Biochemist: How does a nanobody grip a surface where greasy side chains and prolines lie among charged and polar groups? That is the problem posed by this DUF1858 domain-containing protein from the Terrabacteria group.

The target is: MAISSKSKLREVLEDERAVAIIDEYIPGFVSNPELGPVAGMKMRVLLKFPQVGLPKEQIDEIIARLDALDAE

The starting nanobody is: EVQLVESGGGLVQPGGSLTLSCAASGSISSIKFMAWYRQAPGKKRELVAGIDSGRKTYYMDSVKGRFTISRDNAKNSVYLQMNSLRAEDTAVYYCAASRDLSDLFKADYWGQGTLVTVSS

Modelled complex:
């Protein structure tokens, strides 16, 4: 279960901790039927898409929290 | 409405280059994001590269450094320069456009596709 912001979206979607973090900022993200075509992209790239629409500060927070998940 | 017409597909050898073009017409002022997707036989469609109205670019990892997306606002066109092509880049490439960024990753308009075959 080594998950980080560098993980592909499909891997992130399988980790309940990661899903919970993302859902806090983007409610309904993981249930979005349009995720299929982007499932192979790194999570940190997807967070920067204009469709996400989050301030840079919040994007940086998500990245940091994802990268901390497996910082044993 | 918006019409997207792709061109530039074809057969190319590994290591070769192709430029795909996508001409947009119609109500194009509403377009906020344009992208190239591809679908290989037996595979799910995947986003390859995108460009927003501010010309910020986005790439899938496997094409970064090899493919370049660009736009020419005067011609209402988006291009995908594909260099160092590999067999795994073989697919039908689709141009897509989104009007509203509130529909996360949804494309509102699609072209008919152009086939790129990379064969040794």
């Amino acid at each position: 279960m080594a998950i980080s912001s560098k993980s592909k979206l499909r891997e992130v979607l399988e980790d309940e901790r990661a899903v919970a973090i993302i859902d806090e900022y983007i409610p309904g993200f993981v249930s979005n039927p349009e995720l299929g075509p982007v499932a192979g992209m790194k999570m940190r790239v997807l967070l920067k898409f204009p469709q996400v629409g989050l301030p840079k500060e919040q994007i940086d927070e998500i990245i940091a929290r994802l990268d901390a998940l497996d910082a044993e | 409405e918006v019409q997207l017409v792709e061109s530039g597909g074809g057969l190319v050898q590994p290591g070769g280059s192709l430029t795909l073009s996508c001409a947009a017409s119609g109500s194009i002022s509403s377009i906020k994001f344009m992208a190239w997707y591809r679908q290989a036989p037996g595979k799910k469609r995947e986003l390859v590269a995108g460009i927003d109205s501010g010309r910020k670019t986005y790439y899938m990892d496997s094409v970064k450094g090899r493919f370049t997306i660009s736009r020419d606002n005067a011609k209402n066109s988006v291009y995908l320069q594909m260099n160092s092509l590999r067999a795994e880049d073989t697919a039908v490439y689709y141009c897509a456009a989104s009007r509203d960024l509130s529909d996360l990753f949804k494309a509102d308009y699609w072209g008919q596709g152009t086939l790129v075959t990379v064969s040794s």

Structural biologist: Every structure and outcome here is a computed prediction, untested by experiment. Numbering runs sequentially along each chain, and substitutions are always in the binder. Each mutant is compared with the template, the best design so far.

Biochemist: Phe105 in CDR3 rests against the target's Leu35, Val38, Leu46 and Phe49. Would F105I be an upgrade for binding?

Structural biologist: No, a predicted downgrade. No reliable pose emerges, but isoleucine probably cannot fill that hydrophobic patch as the ring does.

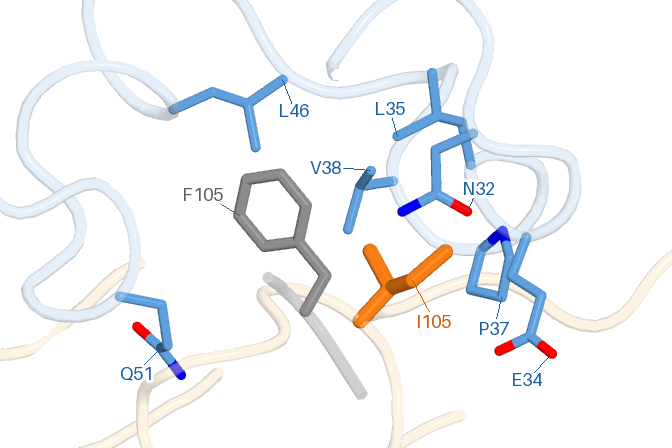
F105I near target Leu35, Val38 and Leu46, with the old side chain gray, the new one orange and target residues blue. Throughout, dashed lines are the polar contacts of just the one model drawn; the text goes by what most predictions agree on, which may be fewer bonds.

Biochemist: Neighbouring Leu104 touches target Phe29, Gln51 and Val52, and its backbone hydrogen-bonds to Asn32. Which direction does binding move with L104S?

Structural biologist: Downward, in the prediction. The pose is uncertain, though serine plausibly offers too little nonpolar surface.

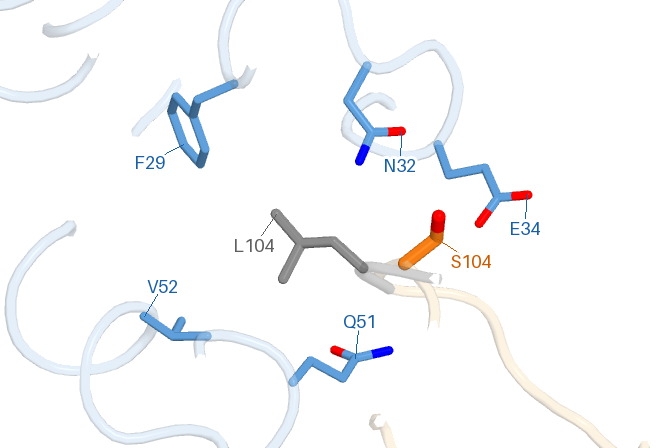
L104S beside target Phe29, Asn32, Gln51 and Val52.

Biochemist: Phe33 in CDR1 meets target Phe49, Pro50 and Gln51. How would F33S change engagement?

Structural biologist: It weakens predicted engagement. The mutant cannot be placed confidently; presumably it misses the ring-against-ring packing.

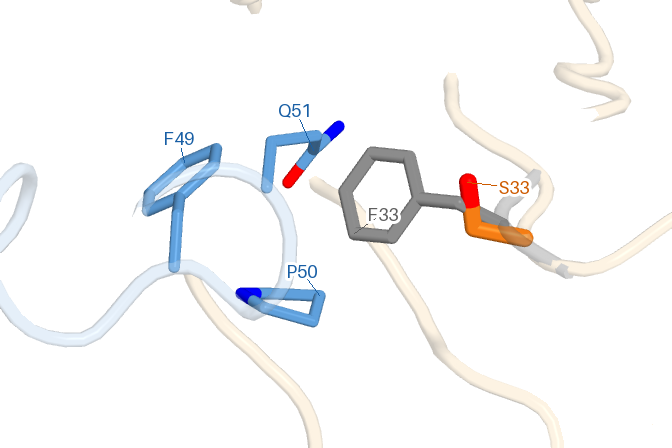
F33S laid onto the template's pose, with target Phe49, Pro50 and Gln51.

Biochemist: Tyr59 in CDR2 only grazes target Met41 and Val45. How does Y59M stack up against the template?

Structural biologist: Roughly level in modelled binding, so tyrosine stays. Methionine grazes the same pair, suggesting a peripheral position.

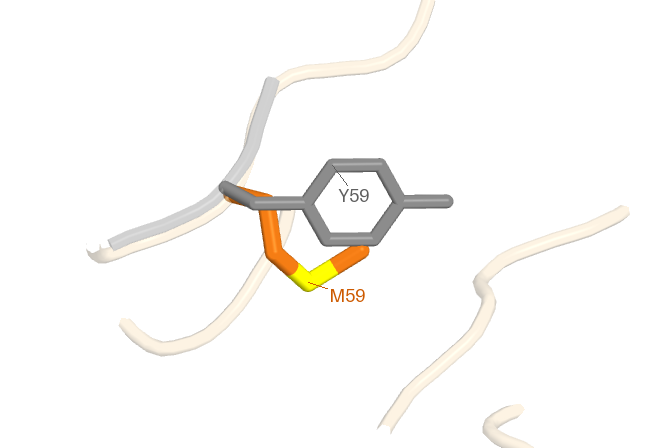
The Y59M substitution.

Biochemist: Suppose F105N replaces the ring in that hydrophobic patch. An upgrade?

Structural biologist: No, a large predicted downgrade, without a dependable pose. Burying a small polar amide among greasy residues is probably costly.

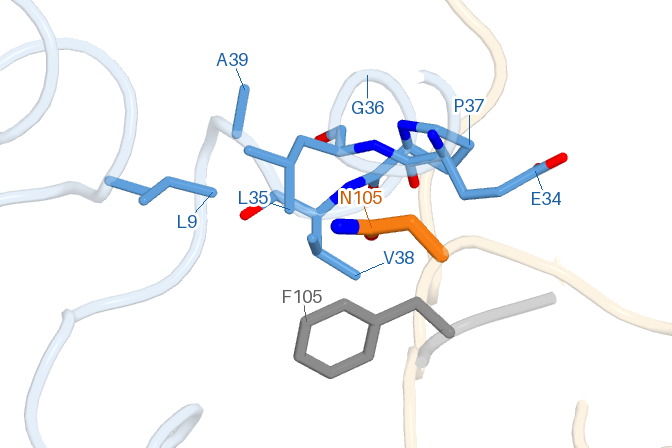
F105N laid onto the template's pose, near target Leu35, Pro37 and Val38.

Biochemist: And where does binding go when F105R replaces the same ring?

Structural biologist: Steeply downward, as computed. The pose is again unclear, but arginine's charge likely suits the patch poorly despite its bulk.

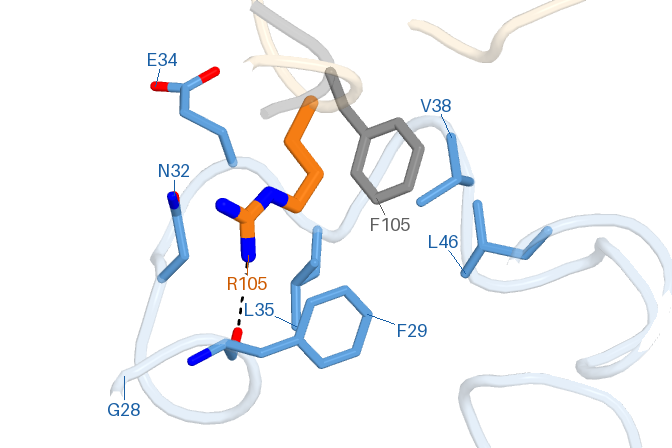
F105R near target Phe29, Leu35, Val38 and Leu46.

Biochemist: Lys56 in CDR2 brushes target Lys48. What does K56R do to engagement?

Structural biologist: It leaves predicted engagement about unchanged, and lysine stays. Arginine keeps the charge and finds no lasting partner, which may be why.

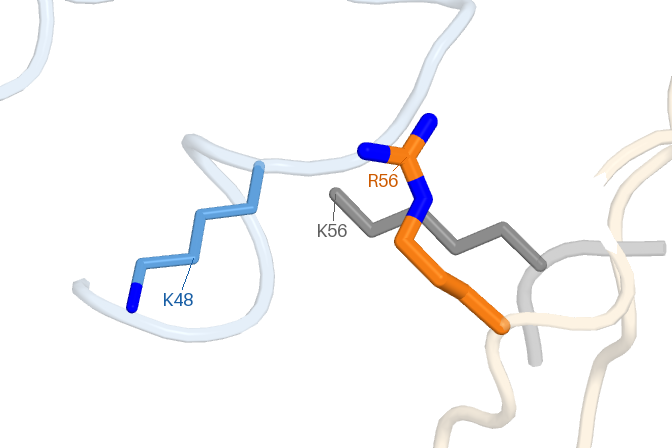
K56R beside target Lys48.

Biochemist: Asp103 in CDR3 has no stable contact with the target. How does D103K compare?

Structural biologist: Ahead on predicted binding, so it becomes the template. Lysine just reaches target Glu34, and reversing the charge may relieve repulsion there. Other contacts shift too, including loss of the salt bridge from binder Asp61 to target Lys42, so the cause is uncertain.

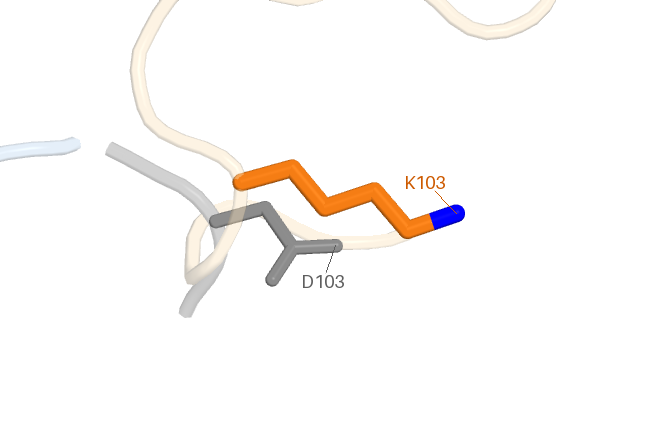
The D103K substitution.

Biochemist: Arg99, also in CDR3, lacks a steady target partner too. Would R99T be an upgrade?

Structural biologist: No, more of a wash in the prediction, so arginine remains. Threonine likewise stays out of contact.

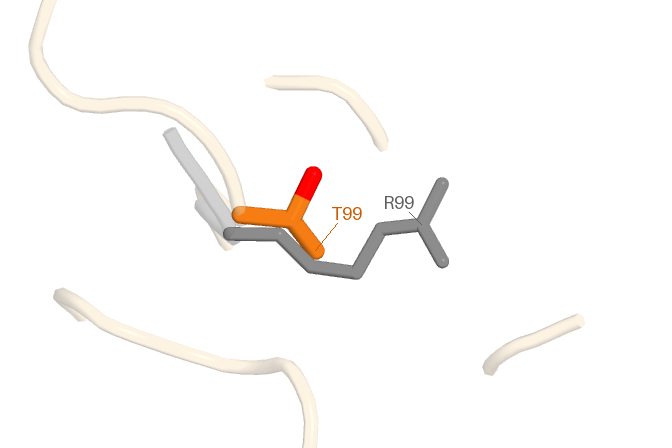
The R99T substitution.

Biochemist: Neither Ser98 nor Ala107 in CDR3 holds the target. Which way does binding move with S98T and A107M together?

Structural biologist: Upward, as modelled, and both join the template. Each new residue skims target Gln51. Among other shifts, binder Tyr58 gains packing on target Val45 and a hydrogen bond to the Lys48 backbone. The pair may reseat the binder, but neither can be credited alone.

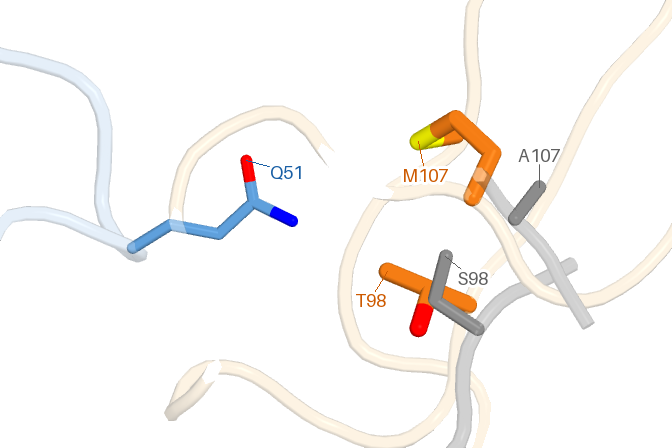
S98T and A107M with target Gln51.

Biochemist: Met34 in CDR1 makes no sustained target contact. How would M34A change engagement?

Structural biologist: It strengthens predicted engagement and is carried forward. Alanine has no steady partner either, so the contacts don't explain the gain.

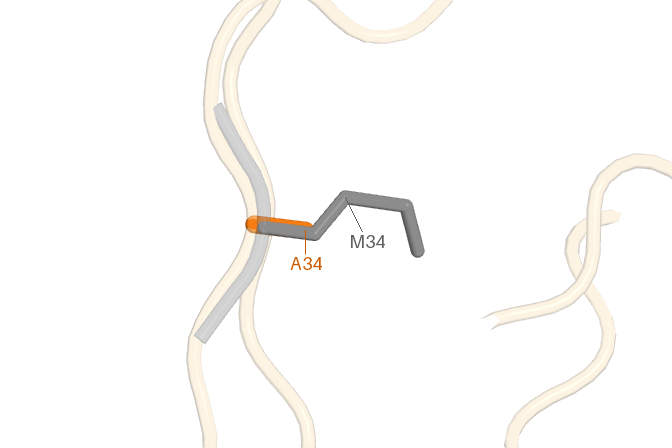
The M34A substitution.

Biochemist: In this template, Leu104 lies against target Phe29, Gln51 and Val52. How does L104F stack up?

Structural biologist: Far behind in computed binding. The ring meets target Ile26, Phe29 and Asn32, giving up Gln51, Val52 and the backbone bond to Asn32. With serine also worse, the spot seems to need leucine's shape as well as its greasiness.

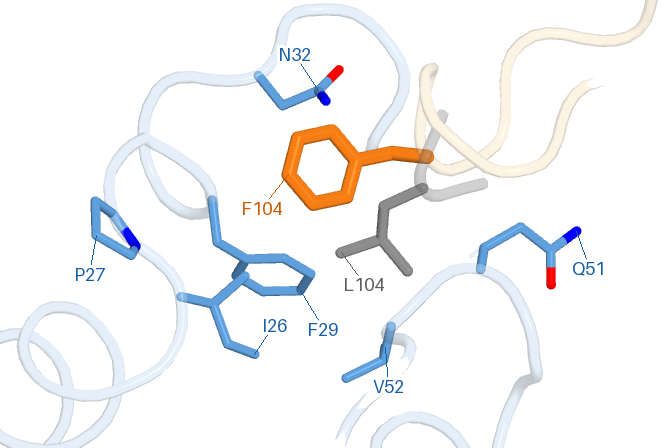
L104F among target Ile26, Phe29, Asn32, Gln51 and Val52.

Biochemist: Phe105 now reaches target Phe29 and Glu34 besides its original patch, and its backbone bonds to Gln51. Would F105H be an upgrade?

Structural biologist: No, a large predicted downgrade. Histidine touches only target Glu34, Pro37 and Val38. Aromaticity alone appears insufficient when the ring is smaller and polar.

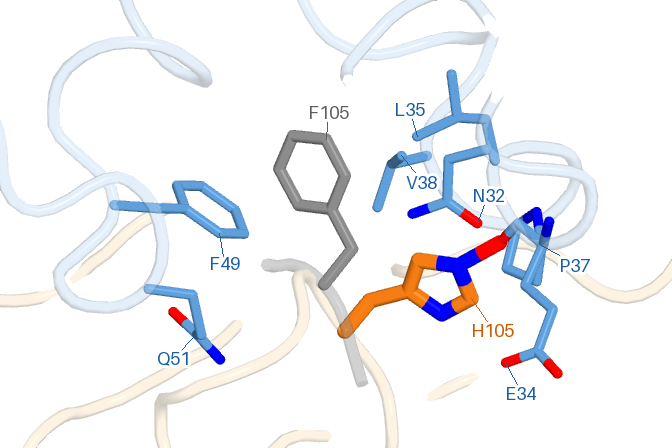
F105H near target Glu34, Pro37, Val38 and Phe49.

Biochemist: Lys103 now hydrogen-bonds through its backbone to target Gln51. Where does K103G take binding?

Structural biologist: Downward, by prediction. That bond disappears, as does the one from binder Leu104 to target Asn32, and glycine merely skirts Glu34. A floppier loop or the missing positive charge could be responsible.

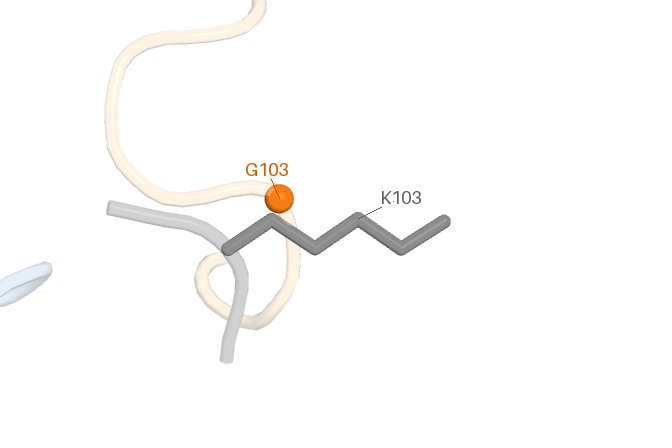
The K103G substitution.

Biochemist: Lys106 in CDR3 leans on target Glu34, with a backbone bond to Gln51. How does K106H affect engagement?

Structural biologist: Predicted engagement is essentially unchanged, so lysine stays. Histidine keeps both contacts and adds a hydrogen bond to Glu34, perhaps offsetting lost charge attraction.

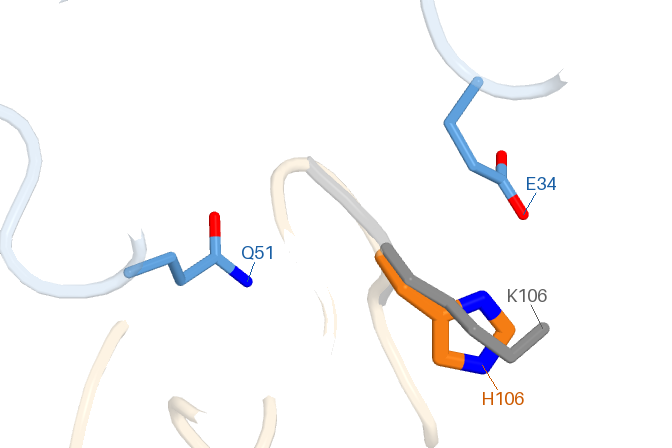
K106H with target Glu34 and Gln51.

Biochemist: Asp52 in CDR2 sits against target Pro50. How does D52W fare against the template?

Structural biologist: Behind it on modelled binding. Tryptophan covers target Phe49, Pro50 and Gln51 and hydrogen-bonds to Gln51, but binder Phe33 loses its hold on Phe49 and Pro50. The big ring apparently displaces a better-suited neighbour.

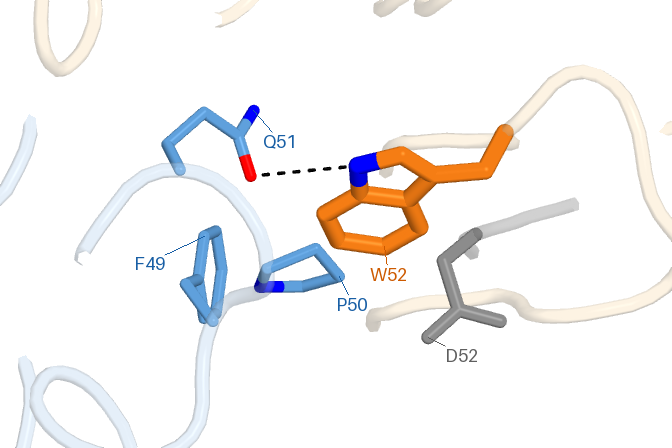
D52W with target Phe49, Pro50 and Gln51.

Biochemist: Leu101 in CDR3 contacts target Pro50 and Gln51. Suppose someone swaps in L101S. An upgrade?

Structural biologist: No, a severe predicted downgrade. Serine retains Gln51 but loses Pro50, whose nonpolar ring probably needs a longer hydrophobic partner.

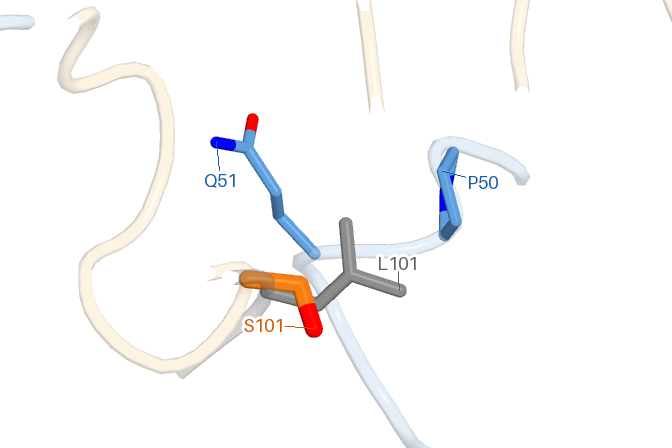
L101S beside target Pro50 and Gln51.

Biochemist: Y59A with L101A changes that same leucine and the tyrosine grazing target Met41 and Val45. Which direction does binding move?

Structural biologist: Sharply downward, as computed. Ala59 keeps its faint contacts, while Ala101 holds target Gln51 and loses Pro50. The resemblance to L101S points toward position 101, though this mutant cannot separate the substitutions.

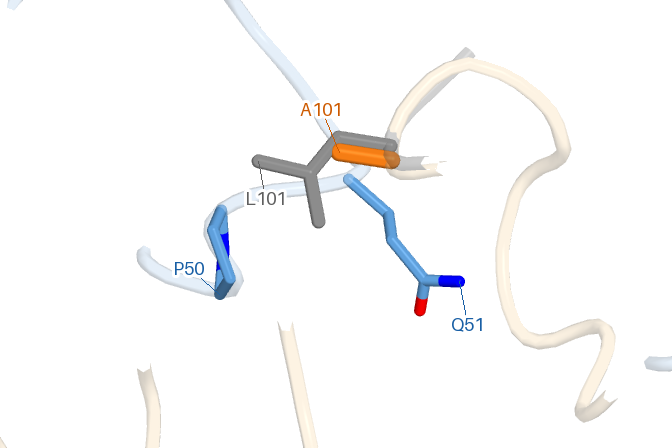
L101A beside target Pro50 and Gln51.

Biochemist: Which design ranks highest overall?

Structural biologist: The one carrying M34A, S98T, D103K and A107M. Its predicted binding is far better than the start's, and its interface is modelled confidently.

Its sequence is: EVQLVESGGGLVQPGGSLTLSCAASGSISSIKFAAWYRQAPGKKRELVAGIDSGRKTYYMDSVKGRFTISRDNAKNSVYLQMNSLRAEDTAVYYCAATRDLSKLFKMDYWGQGTLVTVSS

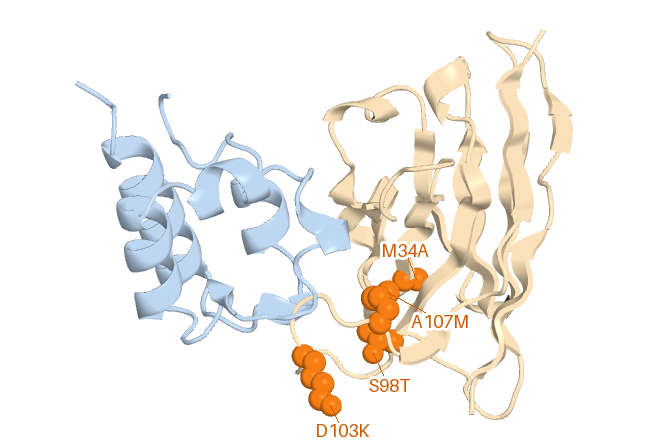
The whole final complex, with the target pale blue, the binder pale orange and side chains that differ from the start as orange spheres.

Biochemist: So what does this target want from a binder?

Structural biologist: The predictions favor closely fitted hydrophobic side chains in CDR3: Phe105 on the target's Leu35, Val38, Leu46 and Phe49 patch, Leu104 against target Phe29 and Val52, and Leu101 over target Pro50. The binder's aromatic Phe33 and Tyr58 cover target Phe49 and Pro50. Framework Tyr37 and Leu47 meet the target around Pro37, and binder Asp61 pairs with target Lys42, although no mutant tests those framework positions or Tyr58.

Around this core, the predictions prefer lysine to aspartate or glycine at binder position 103, alanine at 34, and Thr98 together with Met107. Positions 56, 59, 99 and 106 tolerate the single substitutions tried. They disfavor shrinking the hydrophobic anchors, making them polar or charged, and adding bulky rings at 52 or 104, even when those rings make new contacts.